The target is a pentatricopeptide repeat-containing protein from Mesangiospermae, possibly a single domain of a longer chain. Proteins of this family are built from repeated pairs of helices.

Target sequence: MERFIEKETGKEDFVYLLDTLCKYGYAKVATEIFNQRKFKFEPDTEMYTVLISGWCKMNRPEMAEKFFREMVDHGLEPNVVTHNVLLNGICRRSVLLHPGTRFEGIIQKAENLLDEMQKRGIEPDVTSYSIVLHVYSRAHKPDLS

The binder is an antibody Fv, a heavy variable domain (H:) paired with a light one (L:). Residues are numbered sequentially along each chain, not by an antibody scheme.

Starting design: VH: QVQLVQSGAEVKKPGSSVKVSCKASGGSSSHFNPSWVRQAPGQGLEWMGWILSEFRLANYAQKFQGRVIITADESSNTAYMELNSLKSEDTAVYYCAKPIDYDDDDDGVPGAQAFEIWGQGTMVTVSS VL: DIVLTQTPLSLPVSLGDQASISCRSSQSDLDDDLALFLHWYLQKPGQSPKLLIYKVSKRASGVPDRFSGSGSGTDFTLKISRVEAEDLGVYFCSQDYEGEPITFGAGTKLELK

Structure prediction before any mutation:
Amino acid sequence: MERFIEKETGKEDFVYLLDTLCKYGYAKVATEIFNQRKFKFEPDTEMYTVLISGWCKMNRPEMAEKFFREMVDHGLEPNVVTHNVLLNGICRRSVLLHPGTRFEGIIQKAENLLDEMQKRGIEPDVTSYSIVLHVYSRAHKPDLS
Amino acid sequence: QVQLVQSGAEVKKPGSSVKVSCKASGGSSSHFNPSWVRQAPGQGLEWMGWILSEFRLANYAQKFQGRVIITADESSNTAYMELNSLKSEDTAVYYCAKPIDYDDDDDGVPGAQAFEIWGQGTMVTVSS
Amino acid sequence: DIVLTQTPLSLPVSLGDQASISCRSSQSDLDDDLALFLHWYLQKPGQSPKLLIYKVSKRASGVPDRFSGSGSGTDFTLKISRVEAEDLGVYFCSQDYEGEPITFGAGTKLELK
């Protein structure tokens, strides 16, 4: 009994709850509630994108990748936003914390993710390339501040 | 500028309950989503739990699970912390605290639970 | 729960000194850097805590620039470049990492020698 939800909610309000939890940095709580309630609310692309974004904001891209694969396994279609959220979480947010270290592995992963987008028939956009270019810039100009 | 005003000091017997209020005033528009933190005399700070008032969703520290109830009245911007089955070691100053309220910041990390604004504190003394 | 260990527990100073306070996290093998979730407070006698620094290095509104925070990984430092009388009190670090319970260090008392 660690958590209370007193109000019955519709699907749109449920997505809003998950997003709000993620904004407060509580992607783990959001995930627990998502798993408890998915019998009542059939998961969709928006719900998974919220969770993917939440775990990326927590600097846990491995969890975001887990939910990305789960949505694909359930037959849901990631869109360009879903891909950019994951790409940003893996590449840009991780780089913000560790300038100059482990960049070679991150660069390879960024390139692999762009290739995966194209293989899925989703064209990388300006946002997609901006994220990857930011990683390259950080790898050659470590944060001095 | 937001201010948090708490209810007055209380003296309680062991086994009883206390309910402390925290009213937010002076700010505009955001839902009031405080945490409760206590401090025993001469000791450090101990987080008790938080509430998302819009959803009536509370999360408690495991130490207080089953004894603490955090609620809110959205219409009055007031949150409440009720602590049951009081013991002498519950003697403390009880604070409500409001985190920095932002969706995202320049470094892309979600809103931190850094407590920007604190209530004045409510002394609860538990003695027989 | 993440334990924050502060050193020293008591720091006697003269006014005008530099002061340095350490906060170390119990979790050294985190997937992530705690840097985004570590905050500093000052509590003066008889007062509520006051936020000084959030997210390691960001000064809260109204906090003088003689206060600075730094650190990464599991080791974090609060520095005061020139201690003034109004800086005396107990300093706490805190963390709110990944939906774990919010925890505080035990405090460092900054006092006149």

Nothing here was tested at the bench: the poses and the effects on binding all come from a structure prediction model.

In the starting pose, the heavy chain covers the target's first helices and the N-terminal segment beside them. From CDR-H2, H:Trp50 lies on target Tyr26, H:Leu52 on Leu21 and Tyr24, H:Phe55 on Tyr16, Leu17 and Thr20, and H:Leu57 on Arg3, Phe4 and Leu21. H:Glu54 hydrogen-bonds to target Tyr16, and H:Asn33 in CDR-H1 to Tyr24. CDR-H3 runs past Lys23, Gly25, Tyr26, Lys57 and Arg93. The light chain sits to one side, where L:Glu98 forms a salt bridge with target Arg60 and L:Leu36 meets Leu97.

## Trial 1: H:Q113G

The mutation falls in CDR-H3, where H:Gln113 packs against target Tyr26. Glycine removes the whole side chain. It would seem that H:Q113G leaves affinity for the target higher, a plain predicted gain, and the mutation is carried forward. H:Gly113 has no steady contact of its own, while nearby H:Pro110 now reaches target Tyr24. The contacts explain this only in part; perhaps losing a polar side chain lets the loop settle better against the tyrosines.

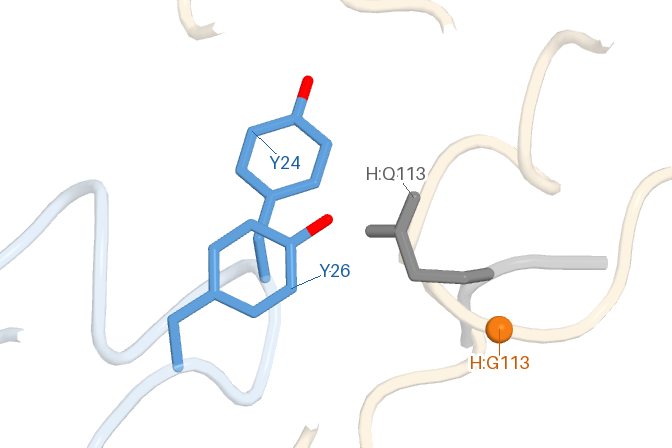
Close-up of H:Q113G near target Tyr24 and Tyr26, with the old side chain in gray, the new residue in orange and the target's residues in blue. Dashes in these pictures mark polar contacts in a single prediction; a bond that most other predictions lack is treated as absent in the text.

## Trial 2: L:E98Y

L:Glu98, in CDR-L3, makes a salt bridge with target Arg60. Tyrosine trades its negative charge for a large aromatic ring. The model rates this variant as probably a much worse binder, so the best design so far keeps its glutamate. L:Tyr98 is hardly idle: it hydrogen-bonds to Arg60 and to the backbone of Met58 and Asn59, and packs on Met58 and Arg60. The likely reason is the lost charge, since a neutral side chain cannot replace a salt bridge to arginine.

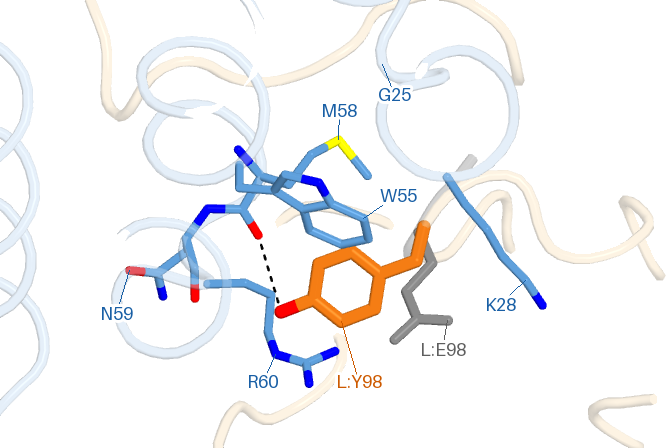
Close-up of L:E98Y with target Gly25, Lys28, Trp55, Met58, Asn59 and Arg60.

## Trial 3: H:A112V

H:Ala112 is a small CDR-H3 residue resting on target Tyr24 and Tyr26. Valine keeps the position nonpolar but adds bulk. H:A112V weakens binding to the target, by prediction, and is not kept. The new side chain touches the same two tyrosines, so no contact is lost. Crowding is a plausible cause: the extra methyl groups may not fit where alanine does.

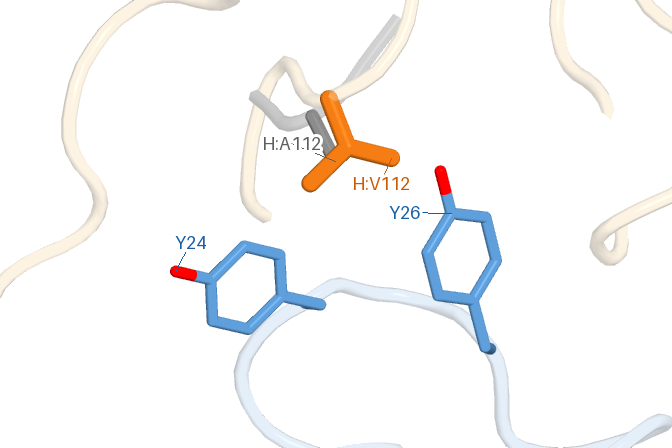
Close-up of H:A112V with target Tyr24 and Tyr26.

## Trial 4: H:F55A

H:Phe55, in CDR-H2, packs against target Phe4, Tyr16, Leu17 and Thr20. Alanine cuts the ring back to a single methyl group. Against the target, the H:F55A form is predicted to perform far worse than the best design so far, which therefore stands. The model does not place the variant with confidence, so its individual contacts cannot be read. The simplest inference is that a large aromatic group is needed to cover this mostly nonpolar patch.

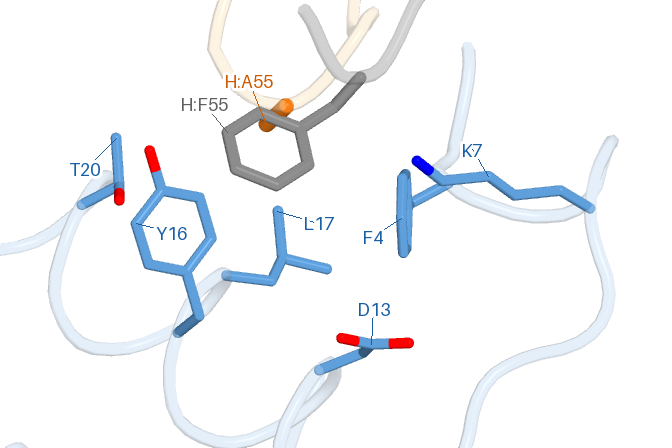
Close-up of H:F55A with target Phe4, Lys7, Asp13, Tyr16, Leu17 and Thr20.

## Trial 5: H:L52I

H:Leu52, also in CDR-H2, packs on target Leu21. Isoleucine has the same size and the same greasy character, with a different branching. In the model, H:L52I is an affinity-neutral change, and the best design so far is retained. H:Ile52 touches Leu21, Tyr24 and Tyr26. Nearby, the hydrogen bond from H:Asn33 to Tyr24 disappears, while H:His31 gains one to the same tyrosine. Similar size and polarity probably account for the even result.

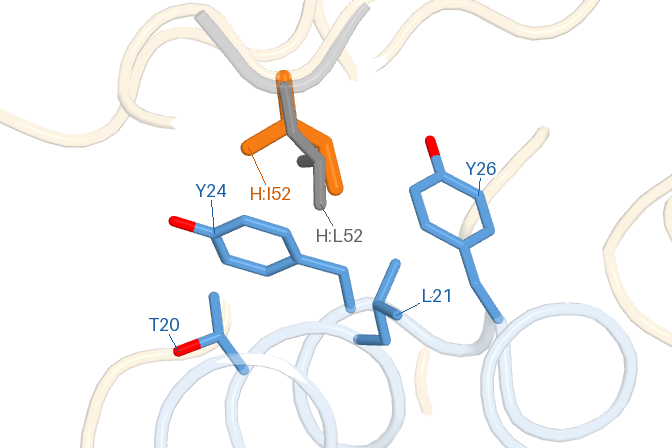
Close-up of H:L52I with target Thr20, Leu21, Tyr24 and Tyr26.

## Trial 6: H:R56G

H:Arg56 lies at the edge of CDR-H2 and only grazes target Arg3. Glycine removes both its length and its positive charge. Once H:R56G is made, the interaction with the target is expected to be much as it was, and the mutation is not carried forward. H:Gly56 makes just a marginal contact with Phe4. A side chain that contributes so little can presumably be dropped at little cost.

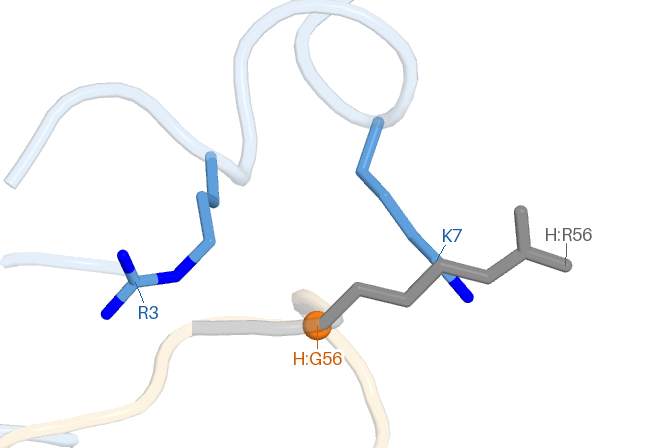
Close-up of H:R56G with target Arg3 and Lys7.

## Trial 7: H:I100R

H:Ile100 is a CDR-H3 residue with no steady contact to the target. Arginine makes it long and positively charged. It would seem that H:I100R leaves predicted affinity for the target about where it was, and isoleucine stays. H:Arg100 finds no steady partner either. Small changes appear on the light chain, where L:Asp32 meets Leu97 and L:Tyr97 hydrogen-bonds to Arg60. With the side chain away from the target, a neutral result is unsurprising.

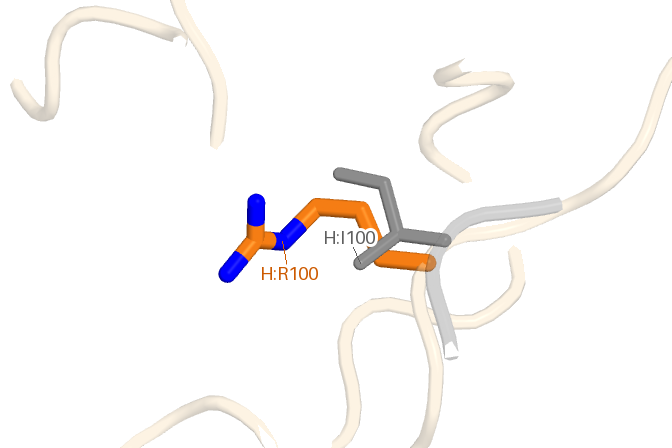
Close-up of H:I100R, with no target residue close enough to be drawn.

## Trial 8: H:N59Q

H:Asn59, in CDR-H2, comes only marginally close to target Val29. Glutamine carries the same amide on a longer side chain. This variant is probably a worse binder, according to the model, and asparagine is kept. H:Gln59 now packs on Val29, but H:Trp50 loses its own contact there, while H:Leu52 gains one with Thr20. A likely reading is that a polar chain has taken a nonpolar spot from the tryptophan.

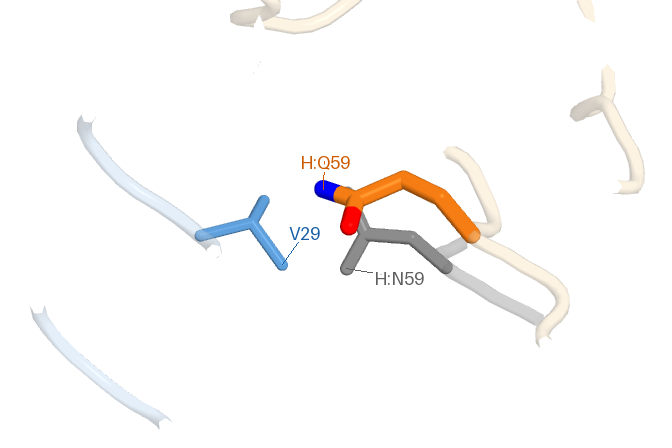
Close-up of H:N59Q with target Val29.

## Trial 9: L:D33H

L:Asp33, in CDR-L1, hydrogen-bonds to target His98 and packs against it. Histidine replaces the acid with an aromatic ring that is largely neutral. L:D33H leaves predicted binding to the target essentially unchanged, and the aspartate stays. L:His33 turns to the backbone of Asn59 and packs on Arg60. L:Tyr97 also gains a hydrogen bond to Arg60, and L:Glu98 touches Met58. The new contacts seem to make up for the old.

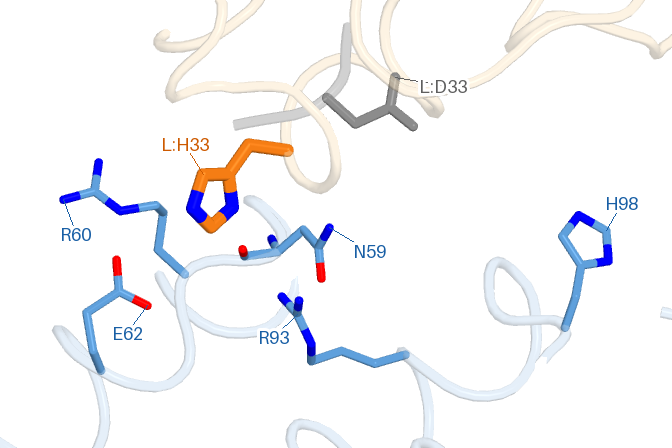
Close-up of L:D33H with target Asn59, Arg60, Glu62, Arg93 and His98.

## Trial 10: H:Y102P

H:Tyr102, near the start of CDR-H3, scarcely reaches target Lys23. Proline is smaller, nonpolar and more rigid. Against the target, the H:Y102P form is predicted to perform better than the best design so far. It takes over that role, now carrying H:Q113G and H:Y102P. H:Pro102 packs on both Lys23 and Tyr24. A compact nonpolar ring probably suits the face of Tyr24 better than a tyrosine that hardly engages.

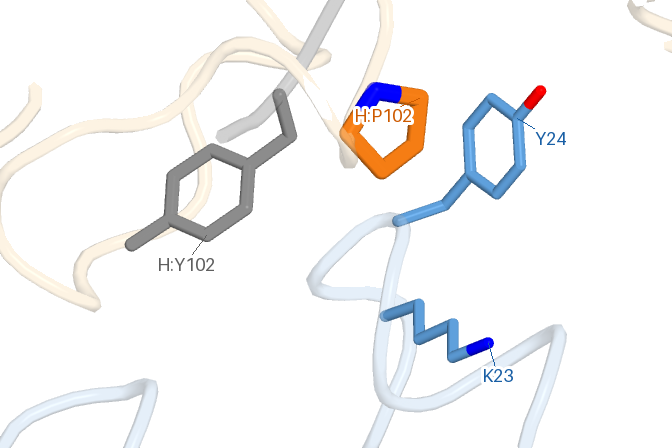
Close-up of H:Y102P with target Lys23 and Tyr24.

## Trial 11: H:W50G

H:Trp50, in CDR-H2, packs on target Leu21, Tyr26 and Val29. Glycine leaves nothing in its place. For the binder in complex with the target, the H:W50G variant is modelled as a strongly affinity-reducing change, and the tryptophan is kept. H:Gly50 has no steady contact. One unfavorable approach, between L:Glu100 and the like-charged target Glu32, is also relieved, but evidently that does not compensate. The loss of a broad nonpolar surface is the likely cause.

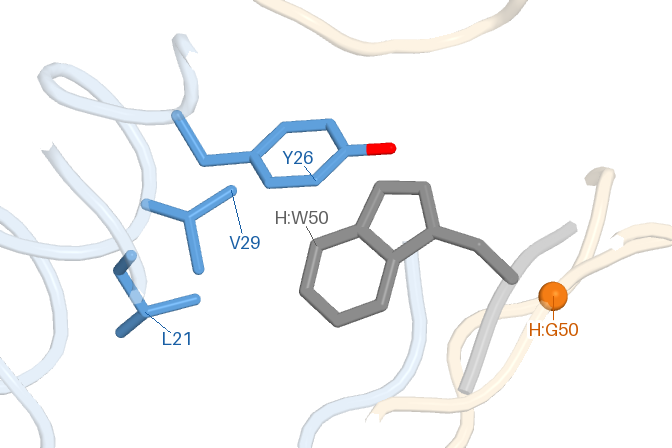
Close-up of H:W50G with target Leu21, Tyr26 and Val29.

## Trial 12: H:L57R

H:Leu57, in CDR-H2, packs on target Arg3, Phe4, Leu21 and Ile33. Arginine brings length and a positive charge. Once H:L57R is made, the interaction with the target is, by prediction, badly undermined, and leucine stays. H:Arg57 makes only marginal contacts with Met1, Leu21, Val29 and Ile33. Around it, H:Trp50 lets go of Leu21 and Val29 and shifts to Tyr24. A charge placed among nonpolar residues, with Arg3 nearby, probably explains the loss.

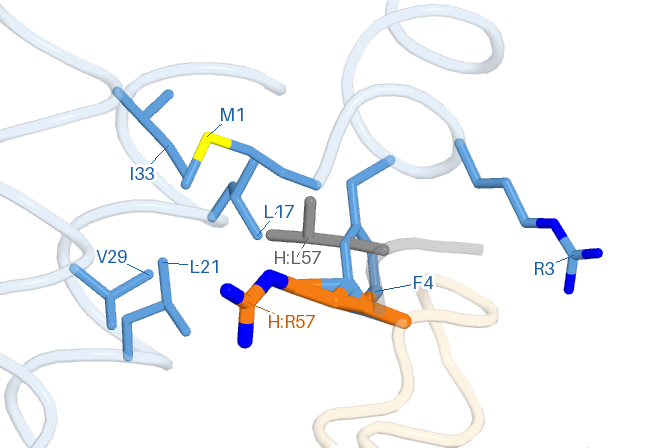
Close-up of H:L57R with target Met1, Arg3, Phe4, Leu17, Leu21, Val29 and Ile33.

## Trial 13: H:R56S

The best design so far still has H:Arg56, which now packs on target Glu6. Serine is short and uncharged. It would seem that H:R56S leaves predicted affinity for the target about where it was, and arginine remains. H:Ser56 has no steady contact. Despite the opposite charges, the arginine's contact with Glu6 appears to add little, in keeping with the glycine variant tried here earlier.

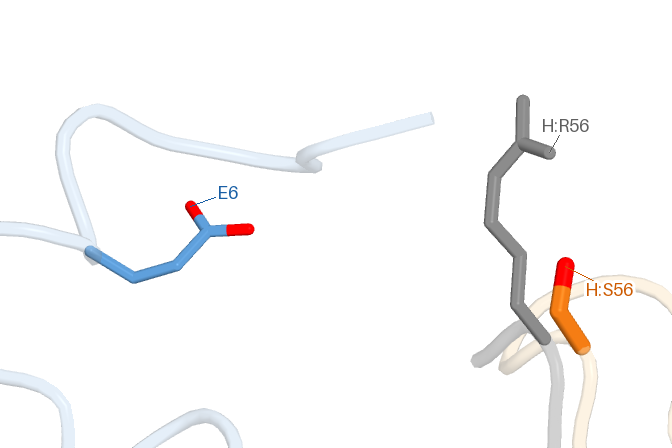
Close-up of H:R56S with target Glu6.

## Trial 14: L:D32W

L:Asp32, in CDR-L1, has no steady contact with the target. Tryptophan replaces a small acid with a large aromatic surface. The model calls it probably a neutral change, and the aspartate stays. L:Trp32 does pack on Arg60, and L:Tyr97 hydrogen-bonds to the same residue. In CDR-H3, H:Pro110 gains Lys23, while H:Ala112 moves from Tyr24 to Tyr26. The contacts do not show why the added surface brings no benefit.

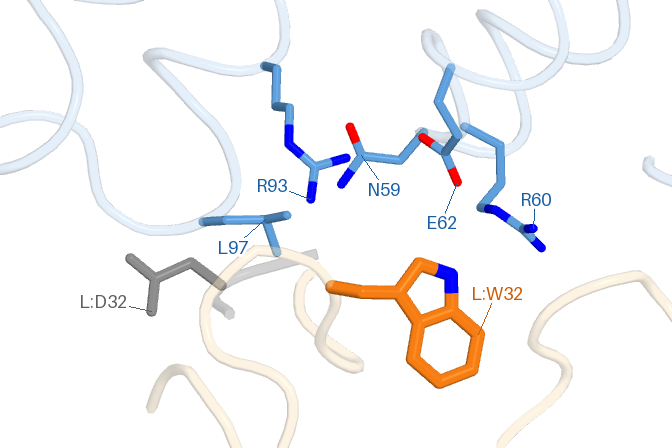
Close-up of L:D32W, with the old binder laid onto the new pose, and target Asn59, Arg60, Glu62, Arg93 and Leu97.

## Trial 15: H:V109T

H:Val109, in CDR-H3, lightly touches target Lys57. Threonine has nearly the same shape but adds a hydroxyl. H:V109T is predicted to leave binding to the target unchanged, and valine is retained. H:Thr109 makes the same light touch. Elsewhere, H:Ala112 reaches Tyr26, L:Tyr97 hydrogen-bonds to Arg60, and L:Asp33 comes near the like-charged Glu62. So small a change at a marginal contact would be expected to matter little.

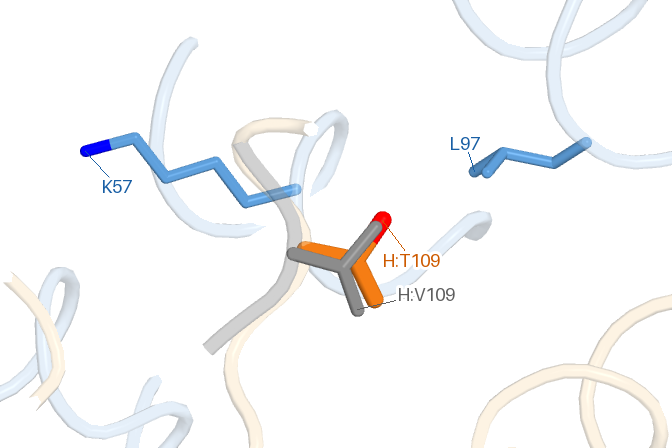
Close-up of H:V109T with target Lys57 and Leu97.

## The final design

The overall best is the starting design with H:Q113G + H:Y102P, predicted to be a far better binder than the start.

Final design: VH: QVQLVQSGAEVKKPGSSVKVSCKASGGSSSHFNPSWVRQAPGQGLEWMGWILSEFRLANYAQKFQGRVIITADESSNTAYMELNSLKSEDTAVYYCAKPIDPDDDDDGVPGAGAFEIWGQGTMVTVSS VL: DIVLTQTPLSLPVSLGDQASISCRSSQSDLDDDLALFLHWYLQKPGQSPKLLIYKVSKRASGVPDRFSGSGSGTDFTLKISRVEAEDLGVYFCSQDYEGEPITFGAGTKLELK

Its modelled interface, held with moderate confidence, keeps the CDR-H2 contacts and adds H:Pro102 against target Lys23 and Tyr24. On the light chain, L:Asp31 pairs with Arg93 and L:Glu98 with Lys28, both as salt bridges.

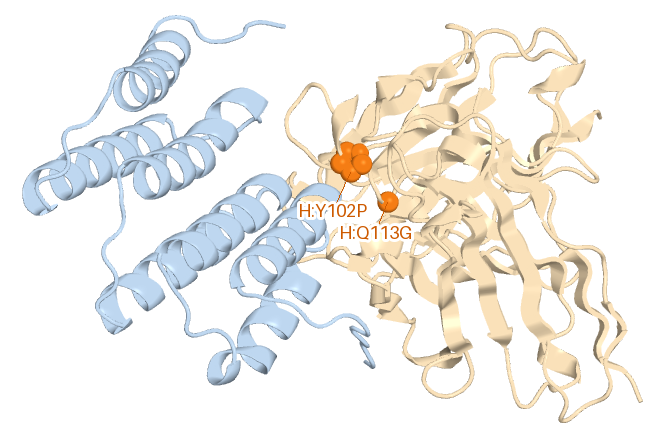
The whole final complex, with the target in pale blue, the binder in pale orange and the side chains that differ from the start as orange spheres.

## What this target wants from a binder

The predictions favor a nonpolar CDR-H2 set against the target's first helices and N-terminal segment. H:Trp50 and H:Phe55 should stay large and aromatic, as cutting either back to almost nothing is costly. H:Leu57 should stay nonpolar, and arginine there is to be avoided. At H:52, leucine and isoleucine serve equally. H:Asn59 is better left alone than lengthened to glutamine, which may disturb the tryptophan.

Around target Tyr24 and Tyr26, CDR-H3 does best with compact residues: glycine at H:113, proline at H:102, and alanine rather than valine at H:112.

The light chain faces a basic patch that includes Lys28, Arg60 and Arg93. An acid at L:98 suits it, and tyrosine does not, even with new hydrogen bonds. The positions at H:56, H:100, H:109, L:32 and L:33 tolerate the changes tried, which makes them candidates for adjusting other properties. More contacts alone are a poor guide: several variants gain them without any predicted benefit.